Target, a DUF2442 domain-containing protein from Spirochaetia: MIQVIQVLPQDNYDVVIYFNNGVIKKYNVGHLVGKGVFKVLEDKKFYRENCTVLNHTLAWTLDGSYDPEHCIDLDPLVLYQEGVVIQDPLEVRA

Starting nanobody, numbered sequentially along its chain: QVQLVESGGGLVQAGGSLRLSCAASGNIASIYVMGWYRQTPGSQRELVATIKRRSGNYAGNTNYVDSVKGRFTISGDNAKNTVYLQMSSLKPEDTAVYYCNLLQSFEGDDSLYNYWGQGTQVTVSS

Backbone model:
């Protein structure tokens, strides 16, 4: 079962996503921003600060409680299928 | 620039424990991910454990690969940019070079900055 175990949001709405099988991918959520429940992501501070792992996937805590039932979350299979593999992104030097 | 310094490796008998440390210094963002990876000769580095720091805090965002769950614990020092890997119930299969990693991105910057330590050897004898 594919699960997300870690996330790192970037300011351009790319999110670096670590999967439980060791694959690391980048997925841009910009196409969701401003739509329905994702409207809150227009606030870049919220987008960056509330980004976390809940329900074994990329999520944002809505109230800062980190309650799995009070969050926006994405389907981890969609993230895995549509994300772009970062071929060893942890060896890319600044 | 960021520098990562690992310590705490060594030789231990199966069933034993070790604690690895990684101290980060340099230009470090307010949100970043650190992790421990391990590598045996002829293999790719594999993720072992990961932790996210937010606004000076290491709480909340720790995770592990299945092979080490229940045996390894990653933690961070809130006063420093330092993470630890507490390894318990060690097995010969855990023998590897362990590397610390830091991945970060800054506000207003589209770049992803990735840093590795030099590695520390862990050898588990049967």
């Amino acid at each position: 079962m594919i699960q997300v175990i870690q996330v790192l949001p970037q300011d351009n709405y790319d999110v670096v996503i670590y999967f439980n099988n060791g694959v690391i991918k980048k997925y841009n959520v910009g196409h969701l921003v401003g739509k329905g429940v994702f409207k809150v992501l227009e606030d870049k501070k919220f987008y960056r600060e509330n980004c976390t792992v809940l329900n074994h996937t990329l999520a944002w805590t809505l109230d800062g409680s980190y309650d799995p039932e009070h969050c926006i979350d994405l389907d981890p299979l969609v993230l895995y299928q549509e994300g772009v593999v970062i071929q060893d992104p942890l060896e890319v030097r600044a | 620039q960021v520098q990562l310094v690992e310590s705490g490796g060594g030789l231990v008998q199966a069933g034993g424990s070790l604690r690895l440390s990684c101290a980060a210094s340099g230009n470090i963002a307010s949100i970043y991910v650190m992790g421990w990876y391990r590598q045996t000769p002829g293999s790719q580095r594999e993720l072992v454990a990961t932790i996210k720091r937010r606004s000076g805090n290491y709480a909340g965002n720790t995770n592990y690969v299945d092979s080490v769950k229940g045996r390894f614990t990653i933690s961070g020092d809130n006063a420093k940019n330092t993470v630890y890997l507490q390894m318990s119930s060690l097995k010969p299969e855990d023998t590897a070079v362990y590397y610390c990693n830091l991945l970060q991105s800054f506000e207003g910057d589209d770049s992803l900055y990735n840093y590795w330590g030099q590695g520390t050897q862990v050898t588990v004898s049967s």

The site centred on the target strand from Ile5 to Gln10, with further contacts at target Arg48, Tyr66, Pro89 and Leu90. Binder Val33 and Leu103 rested against target Leu8, CDR2 reached target Gln6 and Tyr66, and framework Tyr37 and Trp116 covered target Leu90. However plausible, all structures and binding effects here were predicted, not measured. Each mutant was built on and compared with the template, the best design up to that point.

The CDR3 edits Asn101Lys and Tyr115Trp were expected to reduce affinity greatly. Binder Asn101 had only grazed target Leu90, and binder Tyr115 had no stable partner, yet the mutant could not be placed reliably. A charge near that leucine may have been costly, but the old contacts explained little.

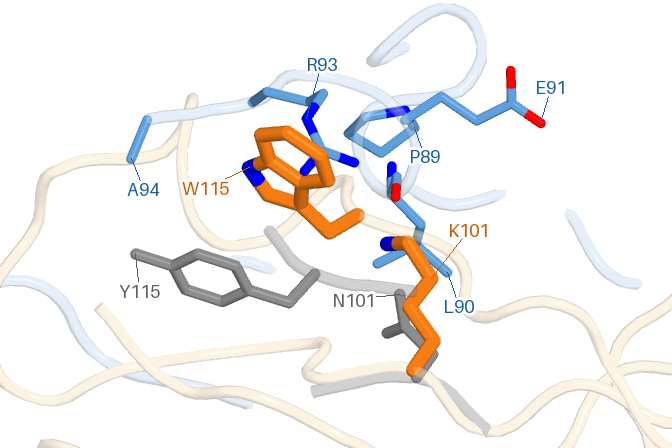
Asn101Lys and Tyr115Trp overlaid on the template's pose near target Leu90 and Ala94, with old side chains gray, new ones orange and target residues blue. Dashes in these pictures mark polar contacts in a single prediction; the text goes by what most predictions agree on, which may be fewer bonds.

A mutant with Ile31Val, Ile51Met, Arg54Lys and Asp110Asn was inferior by the score. The shorter Val31 no longer lay against target Arg48, Lys54 lacked arginine's hydrogen bond to target Tyr66, and Asn110 bonded to target Arg48 instead of Gln10. The nanobody shifted, taking its Val33 off target Gln6 and Leu8.

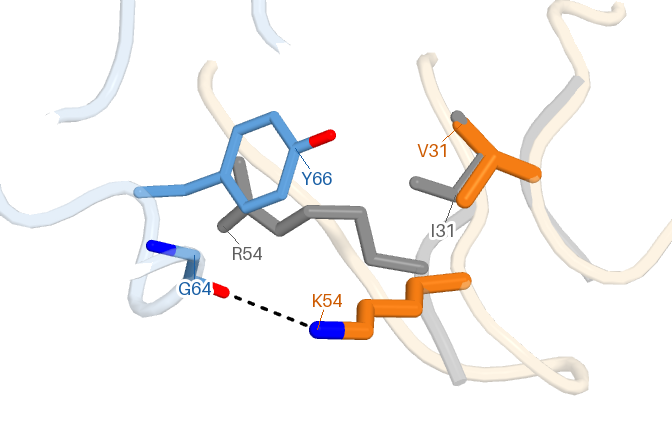
Arg54Lys and Ile31Val near target Gly64 and Tyr66, with the template overlaid on the mutant's pose.

Leu103Asn with Leu112Met was far inferior by the score. These CDR3 leucines had covered strand residues, the first target Leu8 and the second target Gln10 and Val16. No dependable pose emerged, perhaps because a polar amide was a poor partner for target Leu8.

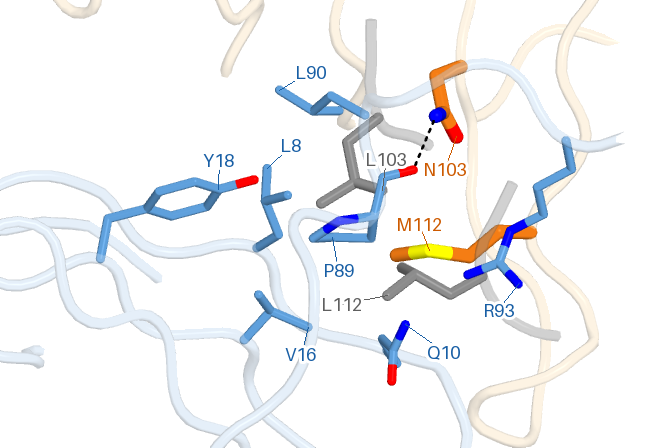
Leu103Asn and Leu112Met beside target Leu8, Gln10 and Val16.

Pairing Ser30Ala with Leu103Gln was expected to reduce affinity sharply. Binder Ser30 had merely brushed target Arg48, so the lack of a credible complex more likely reflected another amide facing target Leu8, although neither edit was tested alone.

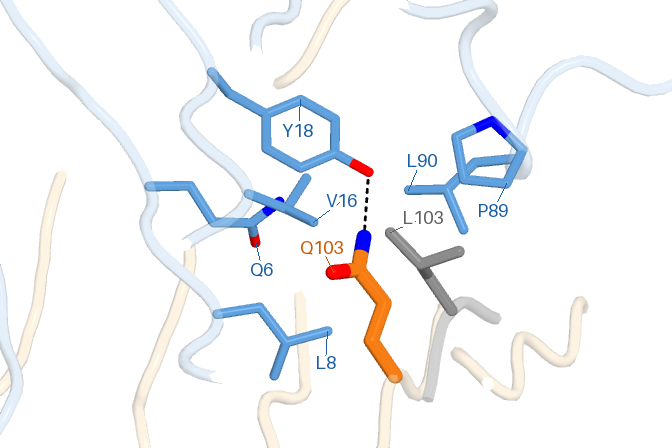
Leu103Gln among target Leu8, Tyr18, Pro89 and Leu90.

Thr50His and Arg54Tyr, both in CDR2, made a mutant inferior by the score. His50 leaned on target Gln6 and Tyr18 without threonine's hydrogen bond to the glutamine, while Tyr54 left target Tyr66 for Glu49. Ring packing apparently did not repay the lost bonds, even with a new one from binder Ser105 to target Gln10.

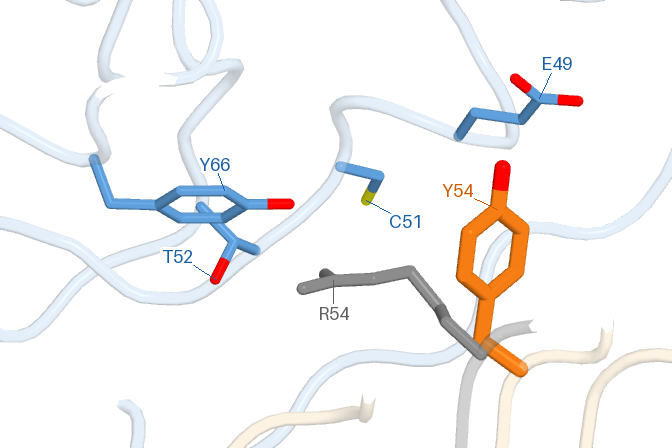
Arg54Tyr with target Glu49 and Tyr66.

Together, Ile31Leu, Ser55Thr, Ser105Gly and Tyr115Val were expected to reduce affinity substantially. Binder Ile31 had pressed against target Arg48, and binder Ser105 against target Gln10, while the other two made little or no contact. Without a trustworthy pose, the loss could not be traced to any one edit.

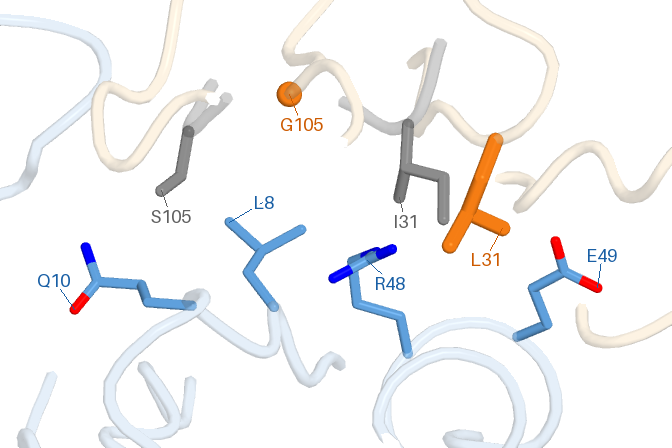
Ile31Leu and Ser105Gly near target Gln10 and Arg48.

Asn101Phe with Tyr113Leu was inferior by the score. The new ring reached target Tyr18, and binder position 113 had no lasting contact before or after. These contacts did not account for the decline.

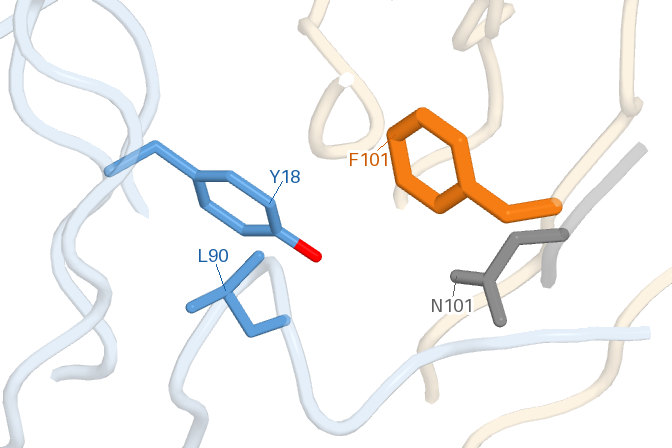
Asn101Phe beside target Tyr18 and Leu90.

For Ser55Thr with Leu103Asp, a large reduction in affinity was expected. Binder Ser55 had scarcely met target Glu49, whereas the aspartate replaced a direct partner of target Leu8. No reliable complex was found, consistent with the cost of stripping water from a carboxylate at a hydrophobic surface.

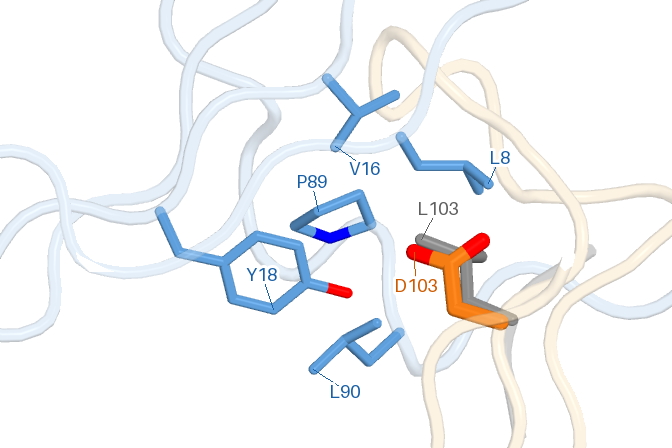
Leu103Asp overlaid on the template's pose near target Leu8, Pro89 and Leu90.

The mutant carrying Leu112Asp and Tyr113Phe was far inferior by the score. Its placement was uncertain, but binder Tyr113 had held no stable contact, making the loss of leucine's nonpolar surface against target Gln10 and Val16 the likelier cause.

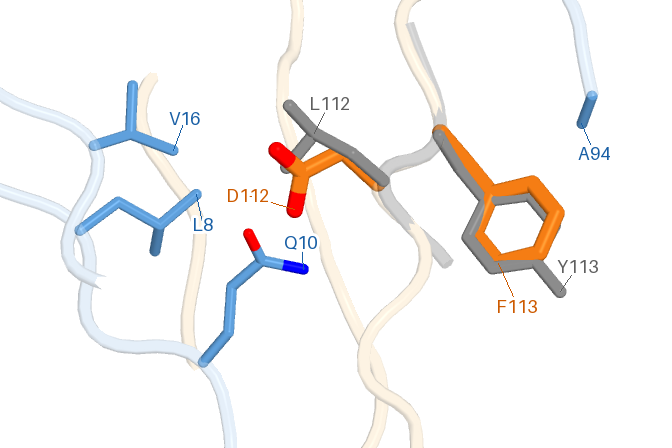
Leu112Asp and Tyr113Phe overlaid on the template's pose near target Gln10, Val16 and Ala94.

Tyr32Trp, Ile51Arg, Arg54Lys and Asp110Phe were jointly expected to reduce affinity. Trp32 and Arg51 found no partners, Lys54 touched target Tyr66 without bonding to it, and Phe110 turned from target Gln10 and Asn12 to Arg48. The binder moved, and new framework contacts seemingly failed to offset its Val33 leaving the central strand.

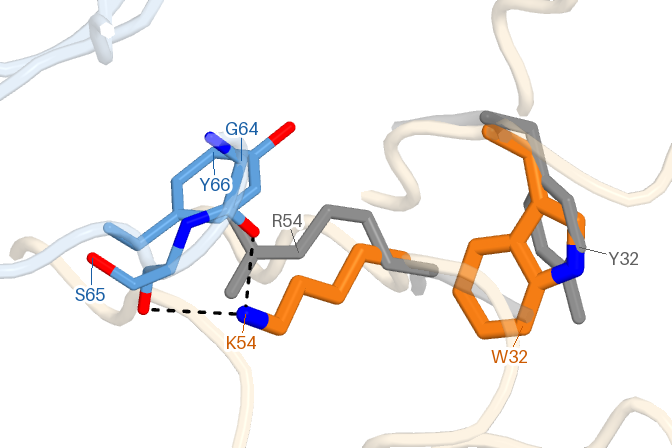
Arg54Lys and Tyr32Trp with target Ser65 and Tyr66, the template overlaid on the mutant's pose.

Combining Ser105Gly, Gly108Val, Tyr113Gly and Tyr115Phe gave a mutant inferior by the score. Val108 lacked glycine's backbone hydrogen bond to target Asp11. Binder Glu107 also lost its salt bridge to target Arg48, and binder Asp110 its backbone bond to target Gln10. Redistributing glycines, which permit unusual backbone angles, may have reshaped CDR3.

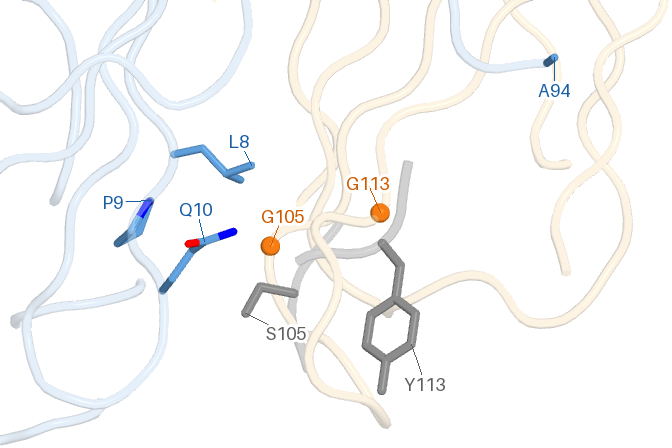
Ser105Gly and Tyr113Gly near target Leu8, Gln10 and Ala94.

Leu112Tyr and Asn114Trp were expected to reduce affinity markedly. Both rings found partners, Tyr112 at target Leu8, Pro9 and Arg48, and Trp114 at target Leu90. However, the pose changed, binder Val33 came off the strand and binder Thr50 lost its bond to target Gln6, suggesting that the original arrangement could not accommodate this bulk.

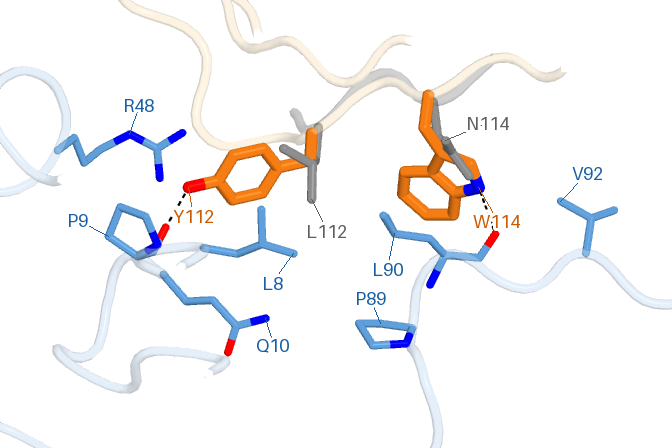
Leu112Tyr and Asn114Trp near target Pro9, Arg48 and Leu90, with the template overlaid on the mutant's pose.

With Ser105Tyr and Leu112Lys, the design was far inferior by the score. Both original side chains had rested on target Gln10, and their replacements yielded no convincing pose. Crowding by the ring or a charge beside target Val16 could have been responsible.

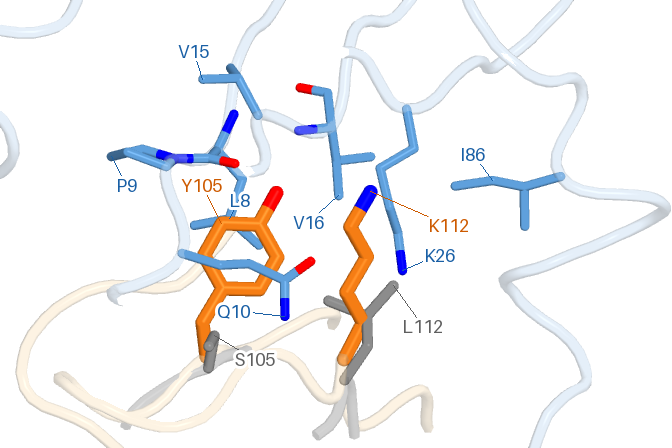
Leu112Lys and Ser105Tyr overlaid on the template's pose near target Gln10, Val16 and Lys26.

Arg54Ser with Gly56Arg was expected to enhance affinity. Ser54 gave up the contact with target Tyr66, but the new Arg56 and neighbouring binder Tyr58 settled against that ring. This rearrangement may have outweighed the hydrogen bonds lost from binder Lys52 to target Val7 and from binder Asn61 to target Thr52. The mutant replaced the starting design as the template.

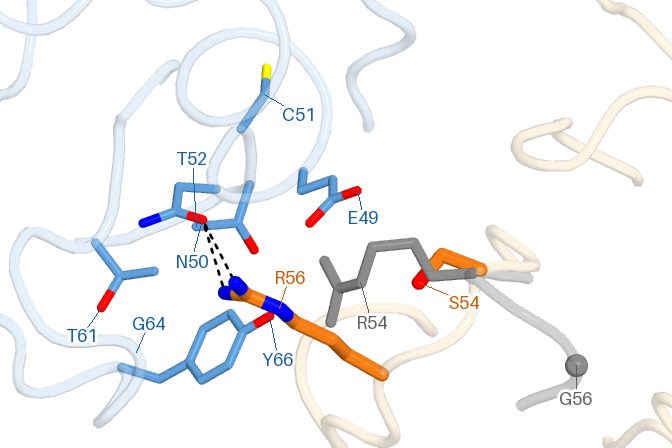
Arg54Ser and Gly56Arg beside target Glu49, Thr52 and Tyr66.

Adding Val33Ile, Lys52Leu, Ser105Gly and Phe106Leu produced a mutant superior by the score. Ile33 retained contact with target Gln6 and Leu8, while Leu52 traded lysine's hydrogen bond to the target Cys51 backbone for light contacts along the strands. Gly105 and Leu106 hardly reached the target. Binder Ile31 gained target Pro9 and binder Tyr37 regained target Leu90, although binder Arg56 left target Tyr66 and approached the like-charged Lys45. A more hydrophobic surface over the strand plausibly helped, but no edit was isolated. All four were carried into the template.

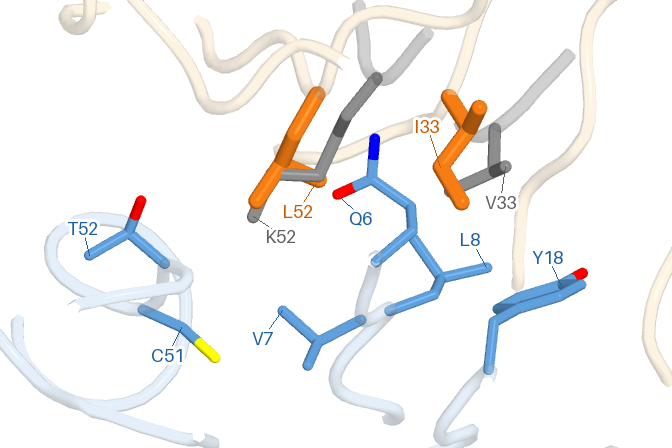
Val33Ile and Lys52Leu with target Gln6, Leu8 and Cys51.

Leu52Phe, Ser54Thr, Arg56Gly and Gly105Ser were expected to reduce affinity greatly. Phe52 met target Leu8 and Pro9, Thr54 met target Glu49, and Ser105 bonded to target Gln10, while Gly56 lost arginine's packing against target Glu49. With so much gained, the contacts offered no clear explanation.

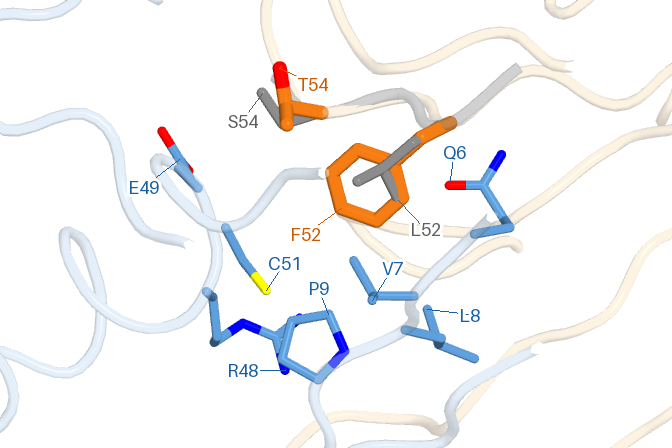
Leu52Phe and Ser54Thr near target Leu8, Pro9 and Glu49.

A mutant bearing Ser30Leu, Leu52Val, Ser54Asp and Ser111Ala was far inferior by the score. Leu30 could not keep serine's hydrogen bond to target Arg48 and lay against target Glu49 instead. Val52 touched target Gln6, Asp54 touched target Tyr66, and Ala111 changed little. The binder shifted, separating its Ile31 from target Arg48 and its Ile33 from target Gln6, so a weakened CDR1 hold probably contributed.

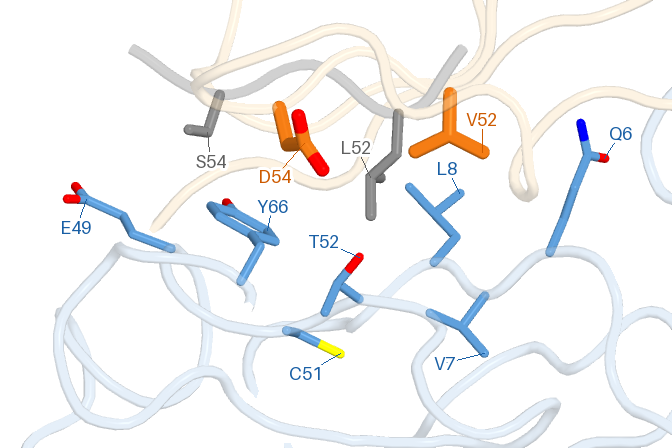
Leu52Val and Ser54Asp near target Gln6, Glu49 and Tyr66.

Ile33Val, Leu52Phe, Gly105Ser and Leu106Phe were expected to reduce affinity steeply. Three edits were reversions, leaving a sequence that differed from the previous template only by phenylalanine in place of Lys52. Val33 regained target Tyr18 and Ser105 regained target Gln10, but Phe52 settled on target Pro9 as binder Ile31 lost it. This pointed to a poorly fitting ring, though the reversions could have shared the cost.

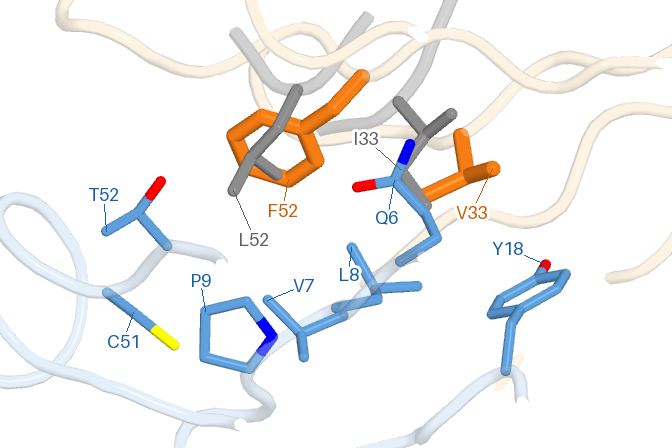
Ile33Val and Leu52Phe beside target Gln6, Leu8, Pro9 and Tyr18.

The best design carried Val33Ile, Lys52Leu, Arg54Ser, Gly56Arg, Ser105Gly and Phe106Leu. It had a confidently modelled interface and was far superior to the start by the score: QVQLVESGGGLVQAGGSLRLSCAASGNIASIYIMGWYRQTPGSQRELVATILRSSRNYAGNTNYVDSVKGRFTISGDNAKNTVYLQMSSLKPEDTAVYYCNLLQGLEGDDSLYNYWGQGTQVTVSS

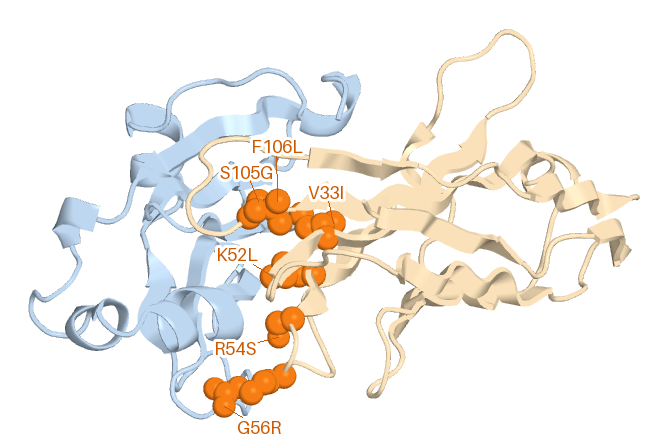
The whole final complex, with the target pale blue, the binder pale orange and side chains that differ from the start as orange spheres.

Overall, the predictions favored aliphatic cover for the target's central strand and its Pro89 and Leu90 patch. Binder Ile31 lay on target Pro9 and Arg48, binder Ile33 on target Gln6 and Leu8, binder Leu103 across target Leu8, Pro89 and Leu90, and binder Leu112 on target Gln10 and Pro89. The framework aromatics Tyr37 and Trp116 also covered target Leu90. Around this core, the favored design used small hydroxyl groups, binder Ser30 to target Arg48 and binder Thr50 to target Gln6, along with an acidic Glu107 opposite target Arg48 and backbone bonds from binder Gly108 and Asp110 to target Asp11 and Gln10. In CDR2, the predictions preferred Leu52, Ser54 and Arg56, supported only in combination with other edits. They disfavored mutants with polar residues at binder position 103, replacements for Leu112, or phenylalanine or valine at position 52, as well as those that gained new contacts by pulling binder position 33 off the strand.